User: A lone tyrosine sits among the charged side chains of this site on large ribosomal subunit protein uL29 from Archaeoglobus fulgidus. What does an antibody Fv need to bind there?

Target: MKAVKMKEIREMSREEKLRKLRELELELLKLRTLVRSGGAVENPGRINLIRKDIARLKMALCEEGYRV

Starting design: VH: QVQLVQSGAEVKKPGASVKVSCKASGYTFTEYAINWMRQAPGQGLEWMGWIIVRANYPKYADKFQGRVTFTLDTSISTAYMELSRLRSDDTAVYYCARVDRFVNALAYWGQGTLVTVSS VL: DVVMTQSPLSLPVTLGQPASISCRSSQSLLDVVGNNLLHWYLQKPGQSPQLLIYKGSNRASGVPDRFSGSGSGTDFTLKISRVEAEDVGVYYCMQSLKSPPTFGQGTKLEIK

A model of the two together, with the target as the first chain:
Amino acid sequence: MKAVKMKEIREMSREEKLRKLRELELELLKLRTLVRSGGAVENPGRINLIRKDIARLKMALCEEGYRV
Amino acid sequence: QVQLVQSGAEVKKPGASVKVSCKASGYTFTEYAINWMRQAPGQGLEWMGWIIVRANYPKYADKFQGRVTFTLDTSISTAYMELSRLRSDDTAVYYCARVDRFVNALAYWGQGTLVTVSS
Amino acid sequence: DVVMTQSPLSLPVTLGQPASISCRSSQSLLDVVGNNLLHWYLQKPGQSPQLLIYKGSNRASGVPDRFSGSGSGTDFTLKISRVEAEDVGVYYCMQSLKSPPTFGQGTKLEIK
Repeated sequence: MKAVKMKEIREMSREEKLRKLRELELELLKLRTLVRSGGAVENPGRINLIRKDIARLKMALCEEGYRV
Repeated sequence: QVQLVQSGAEVKKPGASVKVSCKASGYTFTEYAINWMRQAPGQGLEWMGWIIVRANYPKYADKFQGRVTFTLDTSISTAYMELSRLRSDDTAVYYCARVDRFVNALAYWGQGTLVTVSS
Repeated sequence: DVVMTQSPLSLPVTLGQPASISCRSSQSLLDVVGNNLLHWYLQKPGQSPQLLIYKGSNRASGVPDRFSGSGSGTDFTLKISRVEAEDVGVYYCMQSLKSPPTFGQGTKLEIK
């Protein structure tokens, strides 16, 4: 159920995909650090959305034949 | 062992189309994209685009957008490149190639297909 | 597009002597994880290209250790420590960081 978003990701260059992947991984780390320190996460579904986007980016890189 | 075997040489007139095949063996065809390059006589290599086999999703270099089509027949592990409205400057050797996932570089190349477009 | 410029374009070499080929890119080829996405290929007469060096400095499987790659960012060098007859052909550098991937013009190595 992610065909439109996967199409957008597949149109990205390899460098764009890697850059976005690192960006999202950093964002996820920041959110996890906030939760560990007792801070409130403004949108609890945001962590799950970030995880899904990371998985989509890794899938697209793998489909090209590259190891991520 | 990974092999990419291409169809034989072609001679075409300007305005015609050509379809080059690339049959893959020695691996699971759907796990890798197939890249297409060409090399005009006495010149360097030029990337034409690729197709993500699992998704049947082509991406074309801007120069070839509108003239080139990539297709697949996964039942025989074969990719196709069709170039239409041929011109004399389309005379080249056409290659298919696949990455090696452990080195992340194009490591497996077909033998090449010479397409000659004569006026 | 990233422009890849090789020098020299023609390289006659005496058998057993060293050879060096330069490749320069119009943009840095360093990716976000620190890899130089620059590769070297040899196209022997009548053959398809074969991968020699990947990611700037790593030898592909089966490539003799007389071949070495170095450099980073925009400047890269392929060296052959002792040229053998089987090394004749055209050498290409190729970048895979930006779309479209692009190749250098080629360096034709000949035994003189």

Advisor: All the structures and outcomes here are computed, and none has been tested by experiment. Binder residues carry HC or LC for the heavy or light chain, and unprefixed residues belong to the target. Numbering runs sequentially along each chain.

User: Does LC V33→Y hurt binding?

Advisor: No, it is predicted to help greatly. The starting design has no reliable placement on the target, so the valine's contacts are unknown. The tyrosine, in CDR-L1, lies against the helical residues L18, R22 and E25 and hydrogen-bonds to E25. Its longer reach and polar tip may help settle the loop. The change is kept.

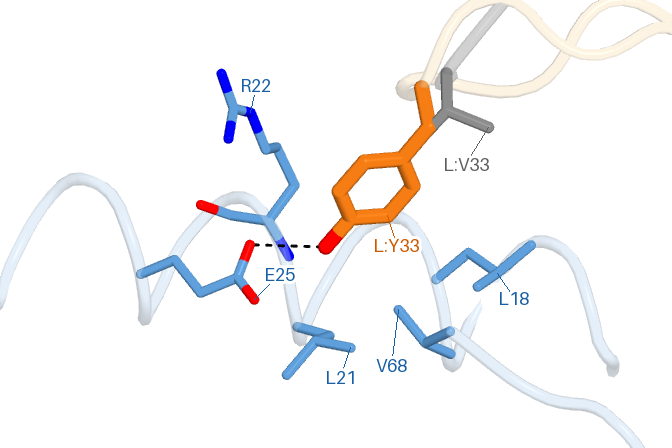
LC V33→Y is shown with L18, L21, R22 and E25, with the old side chain gray, the new one orange and target residues blue. Each close-up shows one of several predicted models, with close polar atoms joined by dashes; the description keeps to bonds found in a majority of the models.

User: Predict the effect of LC S96→D on complex formation.

Advisor: Complex formation is predicted to be favoured over the best design so far. This CDR-L3 serine only grazes R14, whereas aspartate forms a salt bridge with it, which probably explains the gain. The change carries forward.

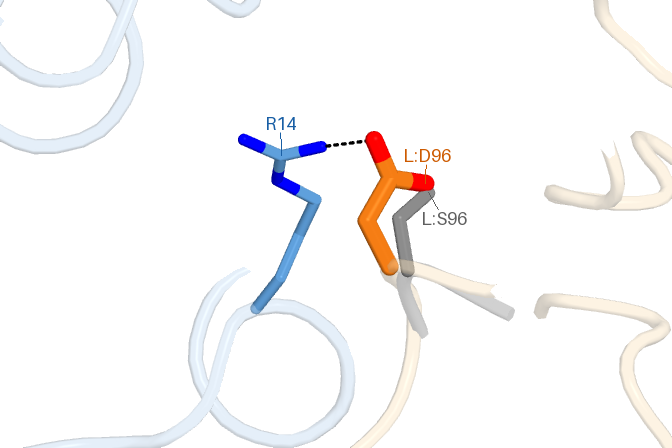
LC S96→D is shown with R14.

User: What does HC Y32→W + LC D96→G do to affinity?

Advisor: It sharply lowers predicted affinity, and both changes are dropped. In CDR-H1, tryptophan trades a faint contact with E63 for packing against G65. Glycine replaces the R14 salt bridge with a backbone hydrogen bond. LC L37 also leaves R14, and HC K59 loses its bond to E11. The missing charge is a plausible cause, though this step cannot separate the changes.

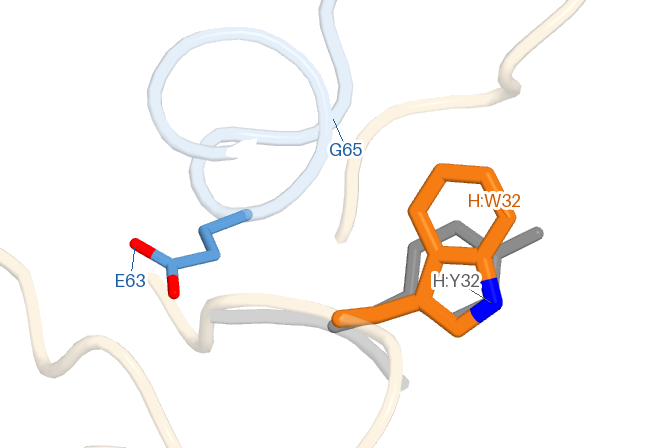
HC Y32→W is shown with E63 and G65.

User: Does HC R101→E cost any binding?

Advisor: No, predicted binding holds. Both side chains rest against R67 from CDR-H3, and glutamate adds a salt bridge. The contacts don't explain why that brings no gain. Arginine stays.

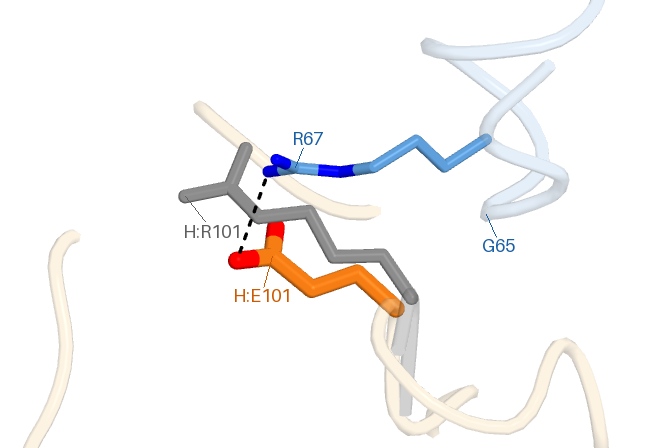
HC R101→E is shown with G65 and R67.

User: Is binding better or worse with LC L37→F than in the best design so far?

Advisor: Neither; it is modelled as about equal. The CDR-L1 ring keeps leucine's contacts with R14 and Y66 and reaches L18, while the heavy chain gains contact with E64, G65 and R67. However, LC V32 loses L18, so the packing may simply be redistributed. The change is not kept.

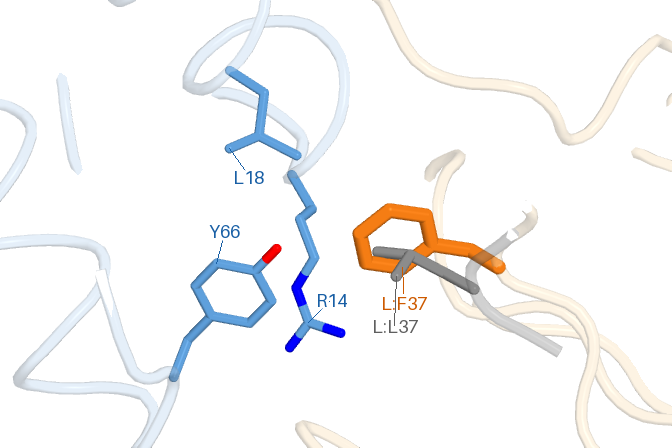
LC L37→F is shown with R14, L18 and Y66.

User: Characterise the outcome of HC A33→L + HC K59→G.

Advisor: Predicted binding is severely impaired, and the pair is discarded. The CDR-H1 leucine retains alanine's backbone hydrogen bond with E63 and adds contact with E64. In CDR-H2, lysine's hydrogen bond to the E11 backbone disappears, and glycine makes no lasting contact. That loss, a looser loop or leucine's bulk could each be responsible.

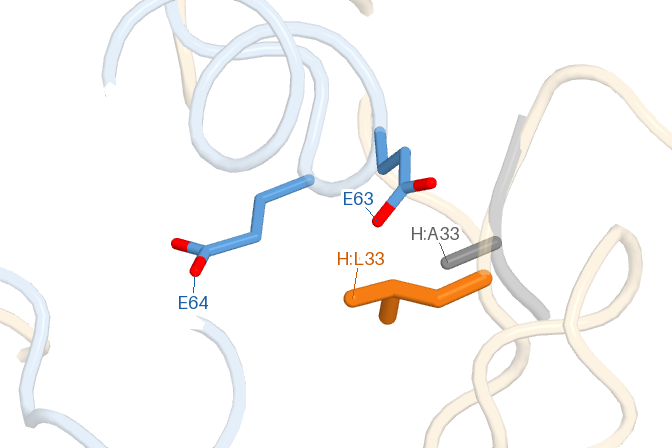
HC A33→L is shown with E63 and E64.

User: Does LC K55→L hurt binding?

Advisor: No, predicted binding is essentially unchanged. The CDR-L2 lysine only brushes Y66 and leucine has no consistent partner, suggesting a peripheral position. Added heavy-chain contacts with E64, G65 and R67 bring no evident benefit, and lysine stays.

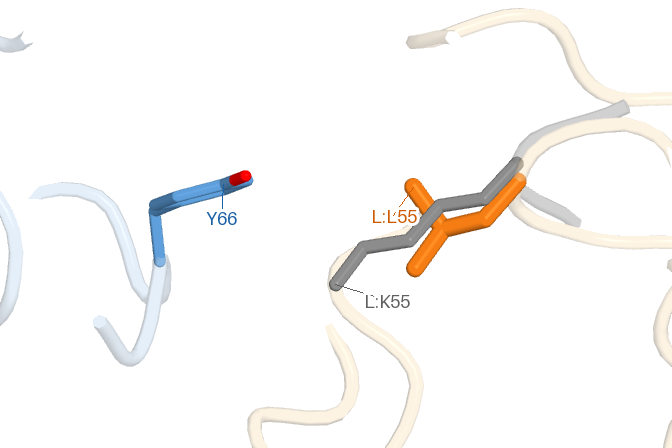
LC K55→L is shown with Y66.

User: Predict how HC Y32→R affects complex formation.

Advisor: It is predicted to leave complex formation unaffected. Tyrosine's glancing contact with E63 gives way to arginine lying against G65, and HC A33 meets E64. The new charge finds no salt bridge despite the nearby glutamates. Tyrosine stays.

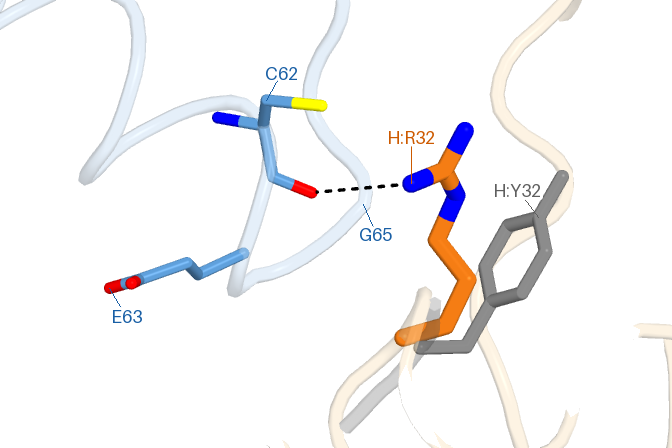
HC Y32→R is shown with C62, E63 and G65.

User: What does LC Y33→E do to affinity?

Advisor: Nothing meaningful; computed affinity holds steady. Glutamate merely skims R22, giving up tyrosine's packing against L18 and R22 and its hydrogen bonds to E25 and the R22 backbone. LC L37 also leaves Y66. The ring thus looks dispensable here, perhaps because LC D96 now secures the pose or because new heavy-chain contacts with E64, G65 and R67 compensate. With no gain, tyrosine stays.

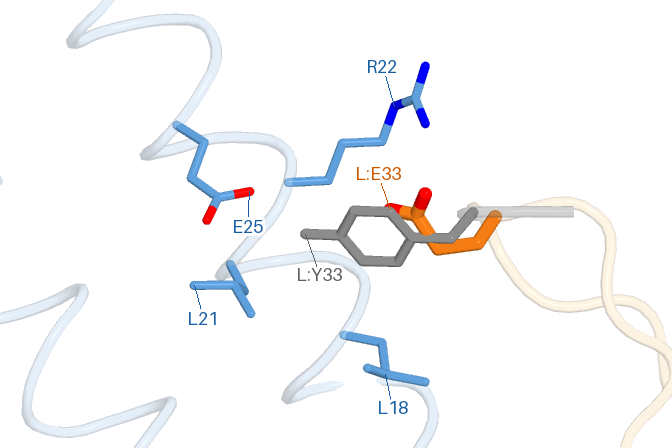
LC Y33→E is shown with L18, L21, R22 and E25.

User: Does HC N104→D cost anything?

Advisor: No cost in binding is predicted. Like the similarly shaped asparagine, this CDR-H3 aspartate sits against Y66 and hydrogen-bonds to the R67 backbone. Neighbouring contacts with E64, G65 and Y66 reshuffle, and the change is not kept.

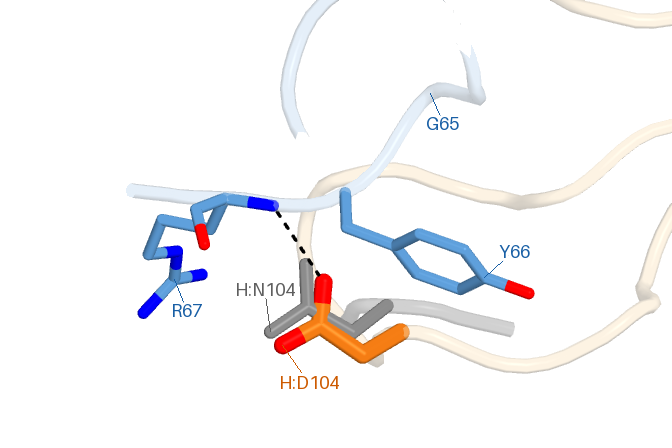
HC N104→D is shown with G65, Y66 and R67.

User: Does LC L97→N leave binding better or worse?

Advisor: Worse, by prediction, so leucine stays. Both residues touch E15 from CDR-L3 and share a backbone hydrogen bond with it. Elsewhere LC L37 loses Y66 and the heavy chain gains packing, but similar shifts accompany neutral steps. The contacts don't explain this decline.

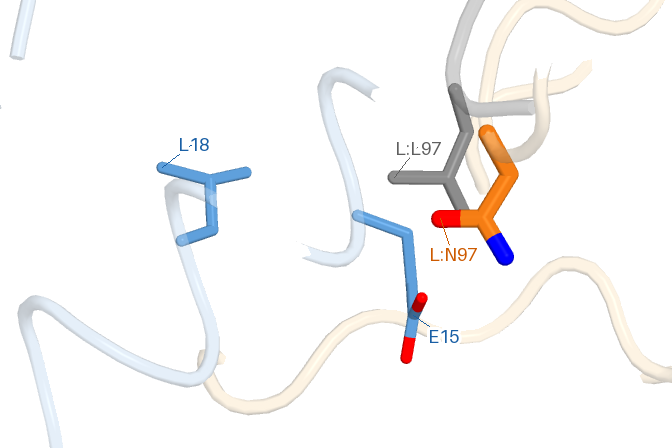
LC L97→N is shown with E15 and L18.

User: Characterise the outcome of LC L37→H + LC K98→H.

Advisor: Predicted binding improves, making this the best design so far. LC H37 preserves leucine's packing against R14 and Y66 and adds a hydrogen bond to R14. LC H98, in CDR-L3, stays against E15 without lysine's salt bridge. LC D96 and LC L97 close in on R14, and LC Y33 on E25, while HC A33 loses its bond to E63 and LC V32 leaves L18. A snugger fit around R14 may outweigh the losses, but neither change can be credited alone.

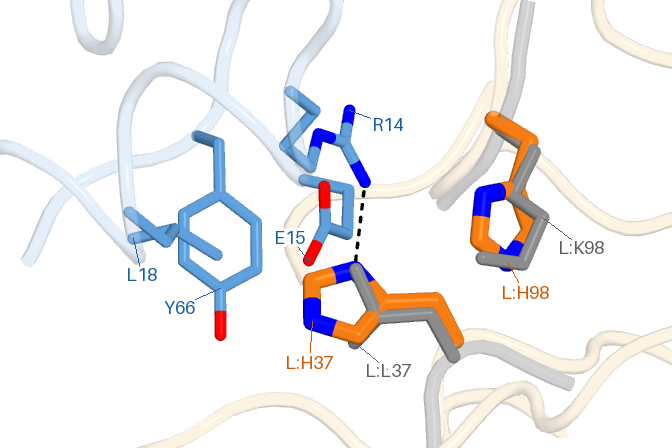
LC L37→H + LC K98→H is shown with R14, E15, L18 and Y66.

User: Does LC D96→E hurt binding?

Advisor: No, modelled binding is about the same. Glutamate keeps the packing and salt bridge with R14, although the LC H37 hydrogen bond and LC L97 contact to that arginine lapse. Charge seems to matter more than length here. Aspartate stays.

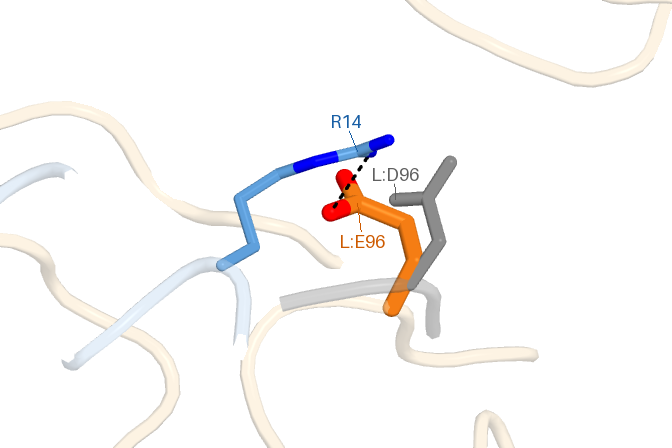
LC D96→E is shown with R14.

User: Predict the effect of HC R101→E + LC D96→N on complex formation.

Advisor: Complex formation is predicted to be strongly disfavoured, and neither change is kept. HC E101 turns a like-charge encounter with R67 into a salt bridge. LC N96 offers R14 only a hydrogen bond in place of packing and a salt bridge, and HC K59 loses its bond to E11. Since HC R101→E alone is neutral in an earlier design, the lost charge at LC 96 is the likelier cause.

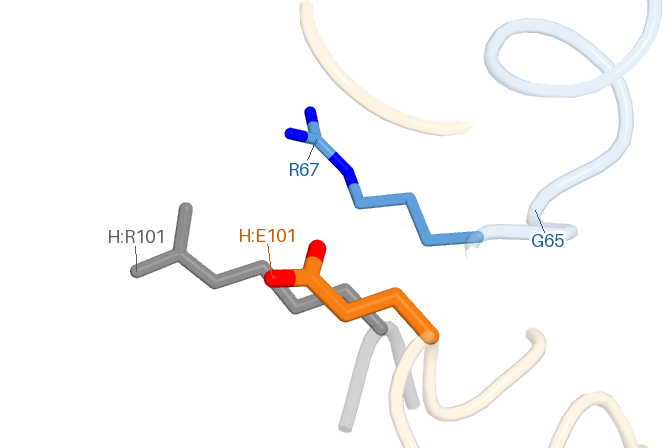
HC R101→E is shown with G65 and R67.

User: What does HC N104→Q do to affinity?

Advisor: Expected affinity holds steady. The longer amide still meets Y66 and hydrogen-bonds to the R67 backbone. LC L97 gains a backbone bond with R14, while HC R101 slips off R67. Asparagine stays.

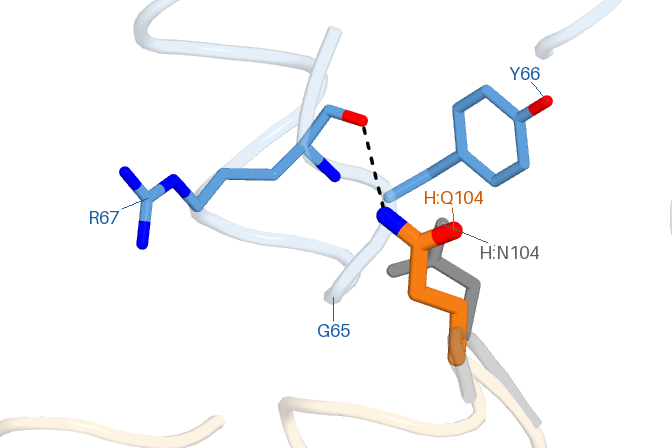
HC N104→Q is shown with G65, Y66 and R67.

User: Does HC P58→A + LC H37→Q cost any binding?

Advisor: Yes, predicted binding weakens, and the pair is dropped. Glutamine hydrogen-bonds to R14 and Y66 but lacks histidine's packing against them. LC V32 regains L18, and HC R101 leaves R67. Neither residue at HC 58 makes lasting target contact, though proline may stiffen CDR-H2, so either change could be responsible.

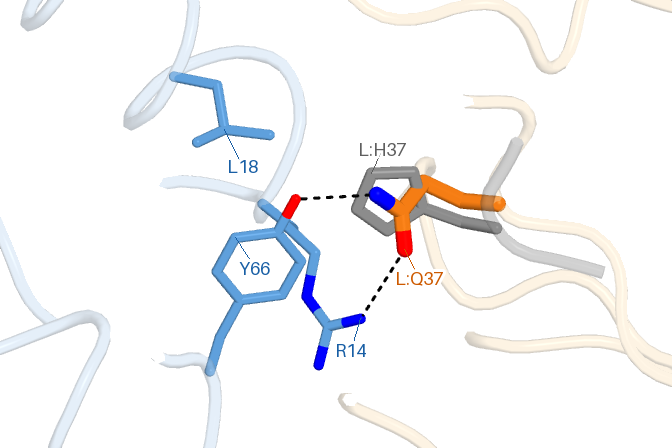
LC H37→Q is shown with R14, L18 and Y66.

User: Which design comes out best overall?

Advisor: The one carrying LC V33→Y + LC L37→H + LC S96→D + LC K98→H. It has a confidently modelled interface and is predicted to bind far better than the start.

Final design: VH: QVQLVQSGAEVKKPGASVKVSCKASGYTFTEYAINWMRQAPGQGLEWMGWIIVRANYPKYADKFQGRVTFTLDTSISTAYMELSRLRSDDTAVYYCARVDRFVNALAYWGQGTLVTVSS VL: DVVMTQSPLSLPVTLGQPASISCRSSQSLLDVYGNNHLHWYLQKPGQSPQLLIYKGSNRASGVPDRFSGSGSGTDFTLKISRVEAEDVGVYYCMQDLHSPPTFGQGTKLEIK

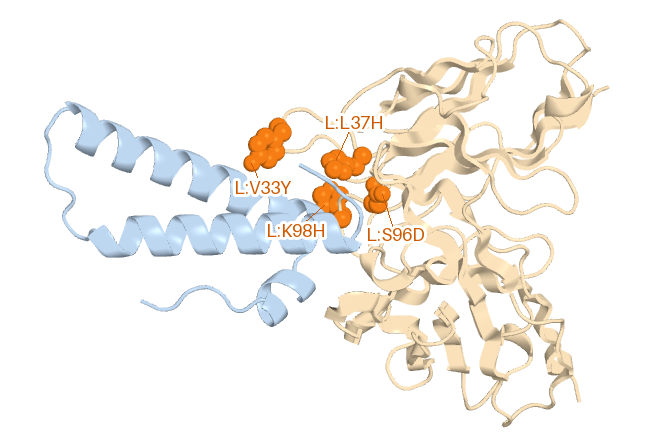
The whole complex is shown with the target pale blue, the binder pale orange and side chains that differ from the start as orange spheres.

User: What does this target want from a binder?

Advisor: The predictions chiefly favour an acid at LC 96, either aspartate or glutamate, paired with R14. Around it they favour a side chain at LC 37 that packs against R14 and Y66, best as histidine alongside LC H98, and leucine over asparagine at LC 97. At LC 33, facing R22, tyrosine far outdoes valine, though glutamate also serves with LC D96 present.

On the heavy chain, HC Y57 and HC K59 hydrogen-bond to E11, while HC 104 meets Y66 and R67 equally well with asparagine, aspartate or glutamine. Extra packing near G65 or a salt bridge to R67 brings no predicted gain. The predictions argue against removing the charge at LC 96 and, less certainly because each comes from one paired step, against glycine at HC 59 or glutamine at LC 37.